The target is a bacterial CoA-binding domain-containing protein.

Target sequence: MLIKGKSKEDKKEKVIISFIQKLGIVCLRSLEEYIKKSKIVKCYIIIPHPPHPNVINYAKNIGIVEMVFSSDFKKKIEEIKKIHSDSIIEIIDLEDFGEKNFMRDAV

Starting nanobody sequence: EVQLVESGGGLVQPGGSLTLSCAASGFTVSSNDMAWYRQAPGKKRELVAFIGYLGFTRYMDSVKGRFTISRDNAKNSVYLQMNSLRAEDTAVYYCAADLGDIGTISWGQGTLVTVSS

Computed backbone of the complex, before any changes:
């Protein structure tokens, strides 16, 4: 029987849902550093269009990062939240990451 | 041809100030994420300050409150105002342009900052 994805009573998975219009390497490096410090099990990057292959390859090498292509950030965020309903979710605007820390939801 | 030319480095006493400049050509500063990195001898290059193309800024913890990144779109230039300098700020400082549509970072030649104590 599969465990229903619920952690042991005090161990919740942490998931990042991030978004950005144009993804570059500096923003990815910053996200990678944050992931290392925060015990994140999955990180989504919602972007309207695929970036350059070098950027895609960098993201793949982080290991827990998944790119999701959508221009409707709010709709896609809600879809991903449903998949991770038992997780602690942090929503990050990658362009504003680090200076203005917007945590819109914690579930 | 993309070029980044840093200037403004030098020798300064602890507690002093310097302003670094980065003149860009071959691309528009206002359309790209820009950053300052530094590299001390024997260490890896590290991000110091970042200014996103939308104007948001970010700093490494050890320079927050002392350093300010800014840009002048009319001069196509980026600046790093460094105040309250410390010996550990001694490094070669590099201007960087994150050309995301090309998938690469463009680097300047670097400018040396020495803070002697």
């Amino acid at each position: 029987m599969l465990i229903k994805g619920k952690s042991k009573e005090d161990k919740k998975e942490k998931v990042i849902i991030s978004f950005i219009q144009k993804l570059g390497i500096v923003c990815l490096r910053s996200l990678e550093e944050y992931i290392k410090k925060s015990k994140i099990v999955k990180c989504y990057i919602i972007i309207p269009h695929p970036p350059h292959p070098n950027v895609i390859n960098y993201a793949k090498n982080i290991g827990i990062v998944e790119m999701v292509f959508s221009s409707d950030f709010k709709k896609k965020i809600e879809e991903i939240k449903k998949i991770h309903s038992d997780s602690i979710i942090e929503i990050i605007d990658l362009e504003d990451f680090g200076e203005k820390n917007f945590m819109r939801d914690a579930v | 041809e993309v070029q980044l030319v840093e200037s403004g480095g030098g020798l300064v006493q602890p507690g002093g100030s310097l302003t670094l400049s980065c003149a860009a050509s071959g691309f528009t500063v206002s359309s790209n994420d820009m950053a300052w990195y530094r590299q001390a001898p024997g260490k890896k290059r590290e991000l110091v300050a970042f200014i996103g193309y939308l104007g948001f800024t970010r700093y490494m913890d050890s320079v927050k409150g002392r350093f300010t990144i800014s840009r002048d779109n009319a001069k196509n230039s980026v600046y790093l105002q460094m105040n309250s300098l410390r010996a550990e700020d001694t490094a070669v400082y590099y201007c960087a342009a994150d050309l995301g549509d090309i998938g690469t970072i463009s680097w300047g030649q670097g400018t040396l900052v020495t803070v002697s104590s």

Every structure and outcome here was computed, and none was measured at the bench.

## Arg58 to Phe

Arg58, in the binder's CDR2, hydrogen-bonded to target Ser30 and lay against target Phe97. On this prediction, changing it to Phe weakened binding relative to the starting design. The variant could not be placed on the target with confidence. An aromatic ring might suit Phe97, but it cannot donate a hydrogen bond to Ser30, which may explain the loss.

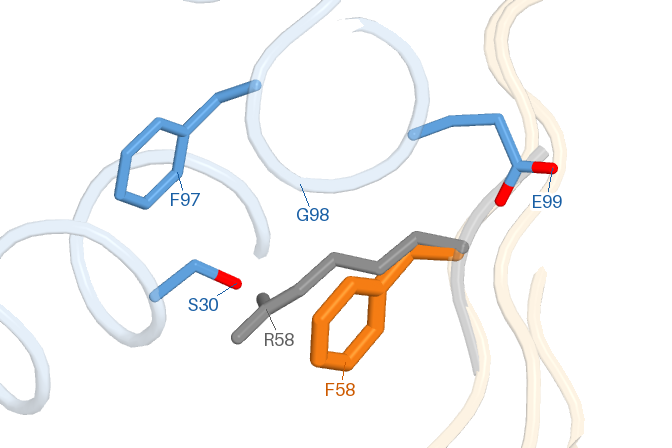
Arg58 to Phe overlaid on the earlier pose, with the old side chain gray, the new one orange, and target residues including Ser30 and Phe97 blue. Here and below, any dashes link polar atoms that lie close in one sampled model; only those that persist from model to model count as bonds in the text.

## Asp98 to Leu

Asp98 in CDR3 sat against target Gly24, Ile25 and Val26, hydrogen-bonding to the backbone of the last two. I read the prediction for Leu here as a loss for binding. No reliable pose emerged. Ile25 and Val26 begin a helix, where exposed backbone NH groups favor an acceptor, and leucine presumably left them unsatisfied.

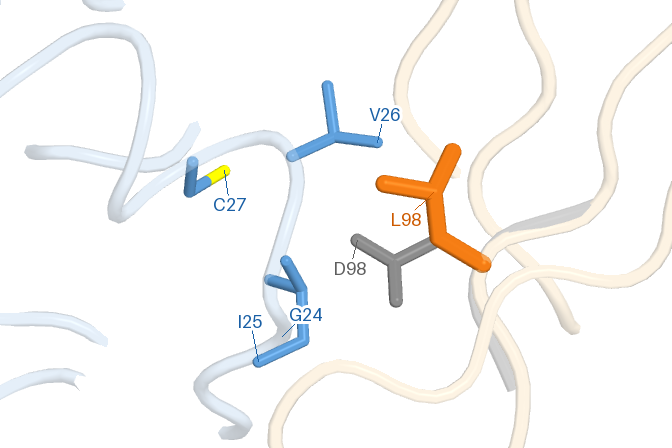
Asp98 to Leu overlaid on the earlier pose, with target Gly24 through Cys27.

## Phe56 to Tyr

Phe56 in CDR2, which rested on target Glu95 and Asp96, was replaced by Tyr. Against the current lead, still the starting design, predicted binding came out about equivalent. Tyr56 kept only the Asp96 contact. The added hydroxyl apparently offered little, and Phe stayed.

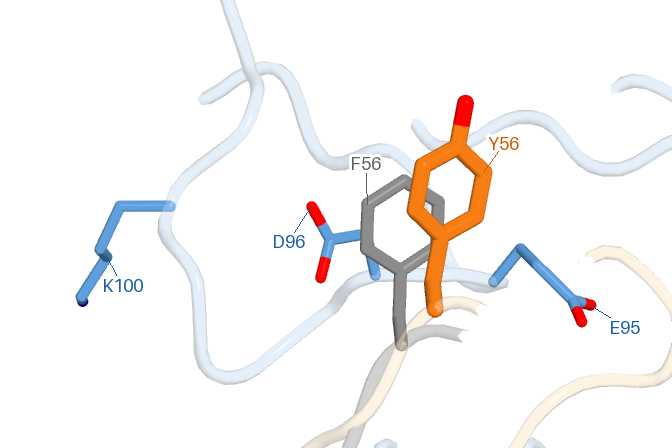
Phe56 to Tyr, with target Glu95, Asp96 and Lys100.

## Asp33 to Lys

Asp33 in CDR1 lay close to another negative charge, target Glu95, and substituting Lys reversed its sign. The short version was likely worse binding. Charge alone would have suggested a gain, and with no dependable pose there were no contacts to explain the result.

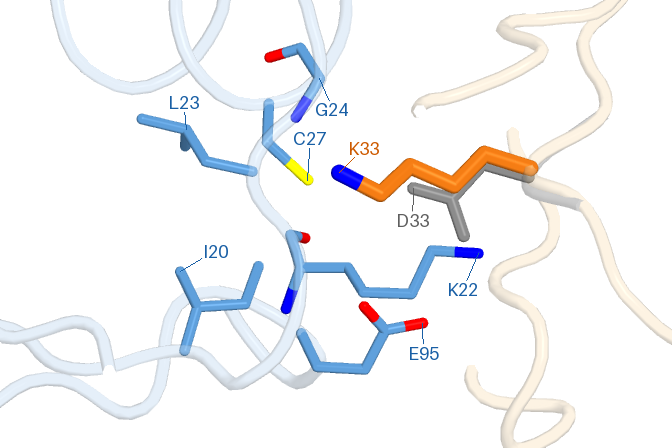
Asp33 to Lys overlaid on the earlier pose, with target residues including Lys22 and Glu95.

## Asp98 to Asn

Asp98 to Asn kept the shape of the CDR3 side chain that bonded to the backbone of target Ile25 and Val26, while removing its charge. Relative to the current lead, this was likely detrimental to binding. The variant's placement was uncertain. Taken with the Leu result, this suggested that the start of the helix needs the carboxylate itself, with its two acceptor oxygens and negative charge.

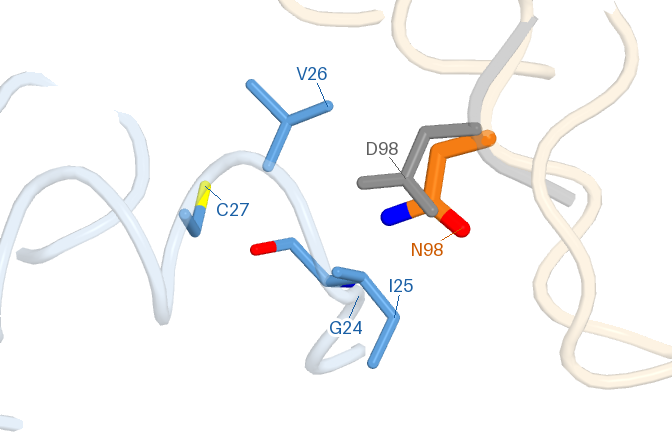
Asp98 to Asn overlaid on the earlier pose, with target Gly24 through Cys27.

## Asp33 to Arg

This variant put Arg in place of Asp33, the CDR1 acid near target Glu95. As modelled, the substitution made binding weaker, and it gave no convincing pose. Both basic residues had now fared worse than Asp, so perhaps the position tolerates neither extra length nor positive charge.

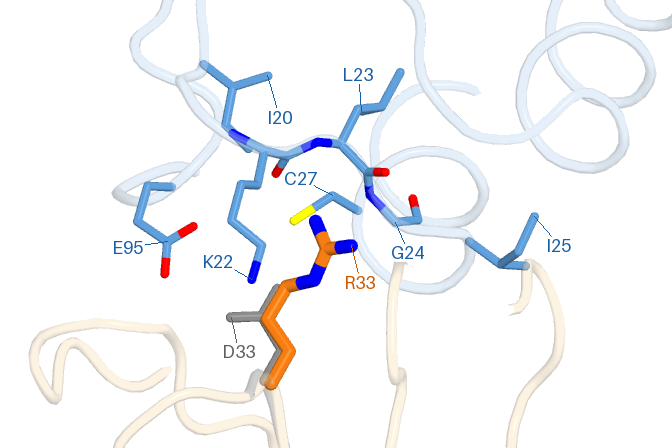
Asp33 to Arg overlaid on the earlier pose, with target residues including Lys22 and Glu95.

## Arg58 to Ser

Arg58 to Ser shortened the CDR2 side chain that reached target Ser30 and Phe97, while keeping it polar. To my eye, the prediction amounted to a loss for binding. The pose was too uncertain to assign contacts. Since neither Phe nor Ser could stand in, arginine's combination of reach, charge and hydrogen bonding probably mattered.

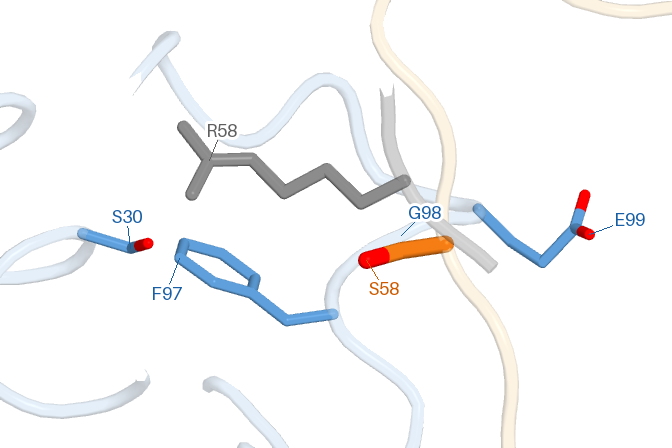
Arg58 to Ser, with target residues including Ser30 and Phe97.

## Ile102 to Pro

Ile102 in CDR3, whose backbone hydrogen-bonded to target His52, became Pro. Set beside the current lead, the variant was computed to be worse, and no trustworthy binding arrangement appeared. Proline lacks a backbone NH and restricts the loop's shape, either of which could have disturbed the bond to His52.

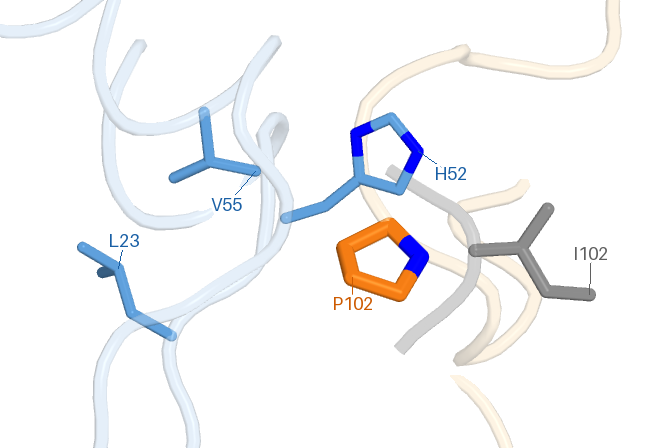
Ile102 to Pro, with target Leu23, His52 and Val55.

## Leu54 to Arg

Leu54 in CDR2 leaned on target Glu95 and was changed to Arg. In short, binding was likely far better, and this variant became the current lead.

Arg54 still lay against Glu95, but added a salt bridge and a backbone hydrogen bond to it. The pose also shifted, bringing the binder's framework against the target's C-terminal end. Binder Tyr37 hydrogen-bonded to target Asp105, while binder Arg45 and Leu47 made backbone-to-backbone bonds with target Val107 and Asp105, respectively. Giving the acid a positive partner was a plausible source of the gain, though the new framework contacts may have contributed.

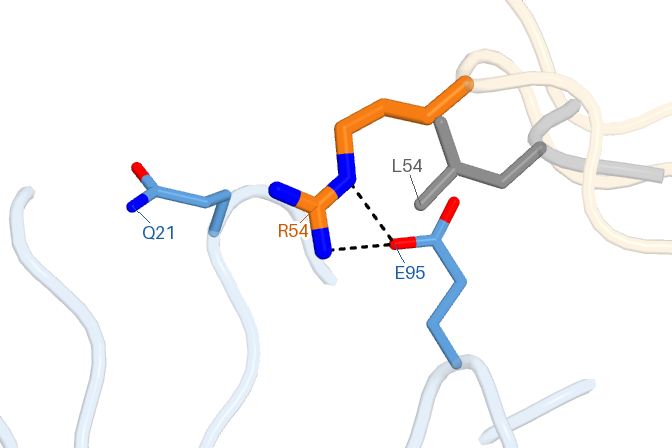
Leu54 to Arg, with target Gln21 and Glu95.

## Gly103 to Asn

In the shifted pose, Gly103 in CDR3 only grazed target Ile25, His52, Asn54 and Val55. Replacing it with Asn was likely to be highly detrimental to binding compared with the current lead. The variant had no well-defined position on the target. There may have been no room for a side chain, or the loop may have needed backbone angles that glycine adopts most easily.

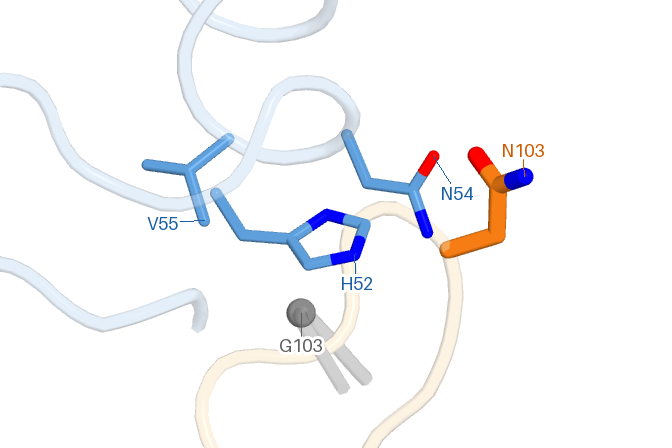
Gly103 to Asn overlaid on the earlier pose, with target His52, Asn54 and Val55.

## Tyr53 to Phe

Tyr53 in CDR2 contacted target Lys22 and Glu95, and changing it to Phe removed only its hydroxyl. On this prediction, binding became far weaker. Phe53 kept the contact with Lys22 but not Glu95, and binder Arg54 lost its salt bridge to Glu95. I suspect that this indirect loss was the costly one.

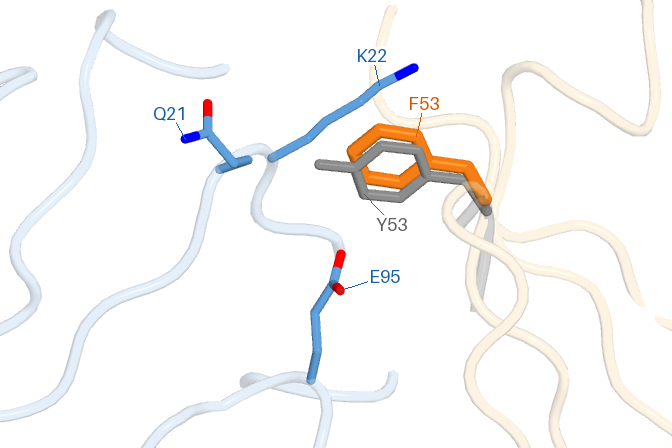
Tyr53 to Phe, with target Gln21, Lys22 and Glu95.

## Ile105 to Val

The binder's Ile105, in CDR3, nestled against target Ile25 and Val26, and Val trimmed it by one carbon. As I saw it, this was a large predicted loss for binding.

Val105 touched Ile25 but no longer Val26, and the framework hydrogen bonds from Tyr37, Arg45 and Leu47 to the target's C-terminal end disappeared. Binder Arg58 gained a contact with target Phe97, and binder Asp101 a salt bridge with target Lys22, without making up the difference. The full isoleucine may have helped hold the orientation that let the framework engage.

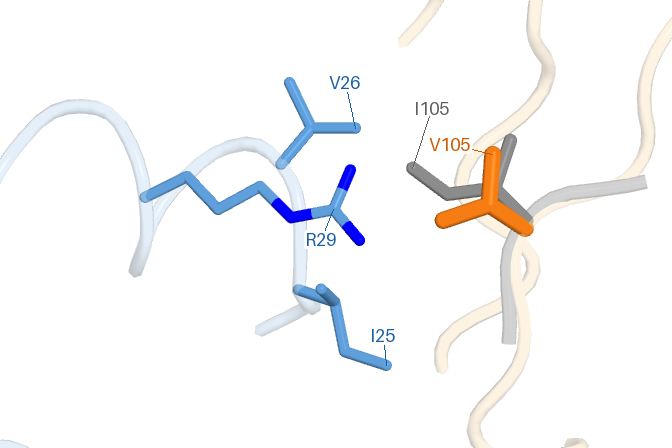
Ile105 to Val, with target Ile25, Val26 and Arg29.

## Tyr53 to Ile

Tyr53 to Ile exchanged the CDR2 ring lying on target Lys22 and Glu95 for a branched aliphatic group. Compared with the current lead, modelled binding was about the same, and Tyr was retained.

Like Phe, Ile53 touched only Lys22, but this time the Arg54 salt bridge survived, and binder Arg58 picked up target Phe97. The hydroxyl therefore seemed dispensable as long as the neighboring bridge held. Why Phe disrupted that bridge and Ile did not was unclear.

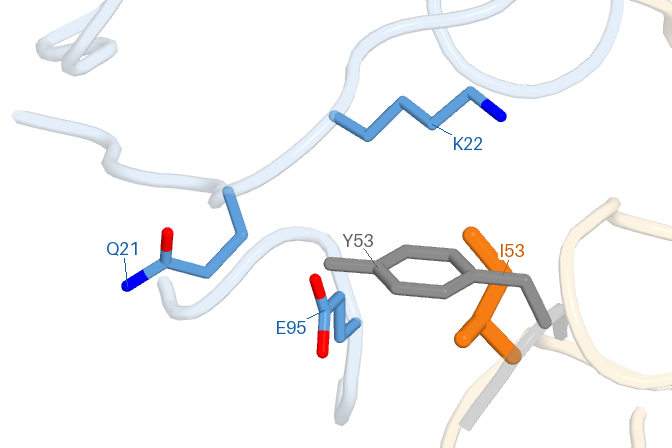
Tyr53 to Ile, with target Gln21, Lys22 and Glu95.

## Gly52 to Ser

The binder's Gly52, in CDR2, made only glancing contact with target Glu95 and was replaced by Ser. Put briefly, binding was likely better, and Ser52 joined Arg54 in the current lead. The serine fitted against Glu95 and hydrogen-bonded to it. A small donor probably suited this spot because it gave the acid another partner without displacing Arg54.

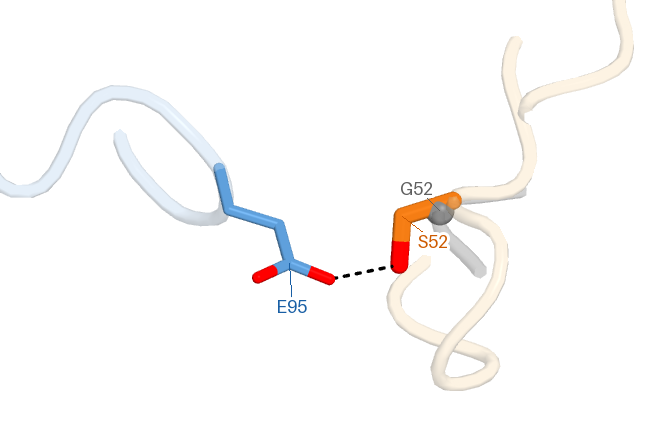
Gly52 to Ser, with target Glu95.

## Gly100 to Tyr

Gly100 in CDR3 just brushed target His52. Putting Tyr there was likely beneficial for binding relative to the current lead, and the substitution was carried forward.

Tyr100 lay against target Lys22 and Leu23. Elsewhere, binder Arg58 regained its hydrogen bond to target Ser30, and binder Ile105 reached target Arg29. Binder Tyr37 traded its contacts with target Asp105 for one with Val26, and binder Ser31 lost a backbone hydrogen bond to target Lys22. The ring probably helped by covering nonpolar surface that glycine could not reach, although the other rearrangements may also have counted.

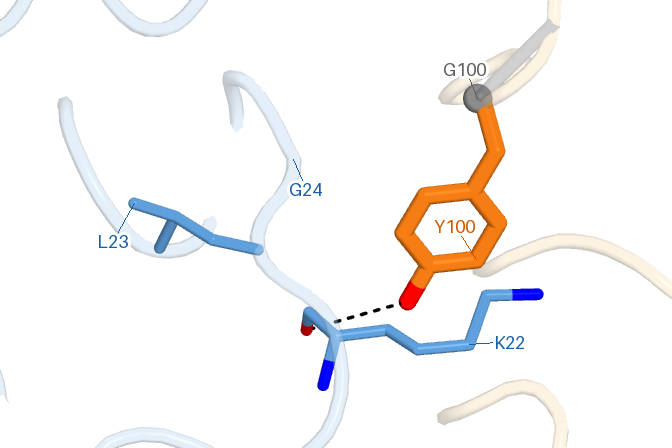
Gly100 to Tyr, with target Lys22, Leu23 and Gly24.

## Phe50 to Ile

Phe50 in CDR2 covered target Val26 and Cys27. By this calculation, changing it to Ile weakened binding, so Phe stayed. Ile50 reached only Val26, and binder Tyr37 lost its own contact with that residue, though binder Tyr100 gained one with target Gly24. The broad ring seemed to cover this hydrophobic part of the helix better than the smaller, branched chain.

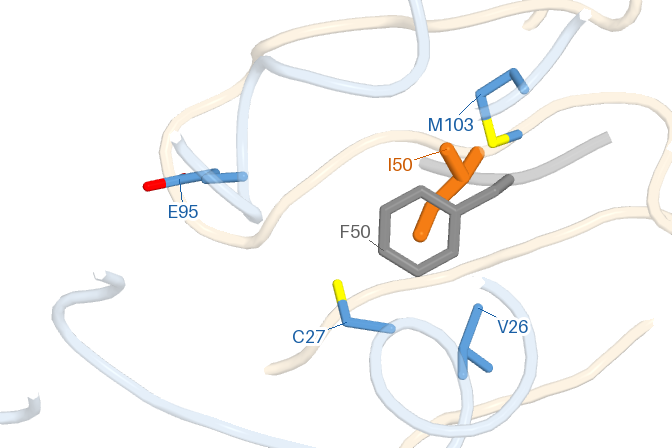
Phe50 to Ile, with target residues including Val26 and Cys27.

## What the target wants from a binder

The best design overall carried Gly52 to Ser, Leu54 to Arg and Gly100 to Tyr. It was predicted to bind far better than the start, and its interface was modelled with confidence.

Final sequence: EVQLVESGGGLVQPGGSLTLSCAASGFTVSSNDMAWYRQAPGKKRELVAFISYRGFTRYMDSVKGRFTISRDNAKNSVYLQMNSLRAEDTAVYYCAADLYDIGTISWGQGTLVTVSS

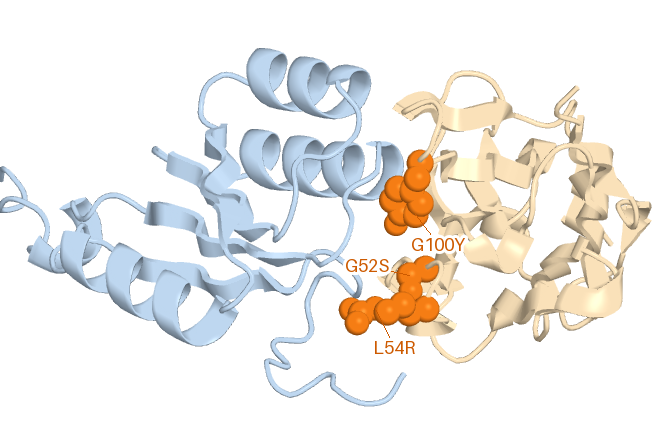
The whole final complex, with the target pale blue, the binder pale orange and the side chains that differ from the start as orange spheres.

The predictions favored a binder that engaged both the target's Glu95 loop and the helix beginning at Ile25. Glu95 was best served by a positive side chain at binder position 54 and a small hydrogen-bond donor at 52. The helix called for a carboxylate at binder position 98 to meet its backbone, hydrophobic cover from Phe50 and Ile105, and the long polar reach of Arg58. An aromatic residue at binder position 100 added useful contact with target Lys22 and Leu23.

In the binder, the predictions argued against neutralizing Asp98, shrinking Phe50 or Ile105, replacing Arg58 with Phe or Ser, and putting Pro at 102 or Asn at 103. They also disfavored Lys and Arg at 33, despite the acid nearby. Tyr at 56 and Ile at 53 were tolerated, whereas the seemingly milder Phe at 53 was not, so even a conservative substitution was best judged by whether the surrounding contacts survived, especially the salt bridge from binder Arg54 to target Glu95.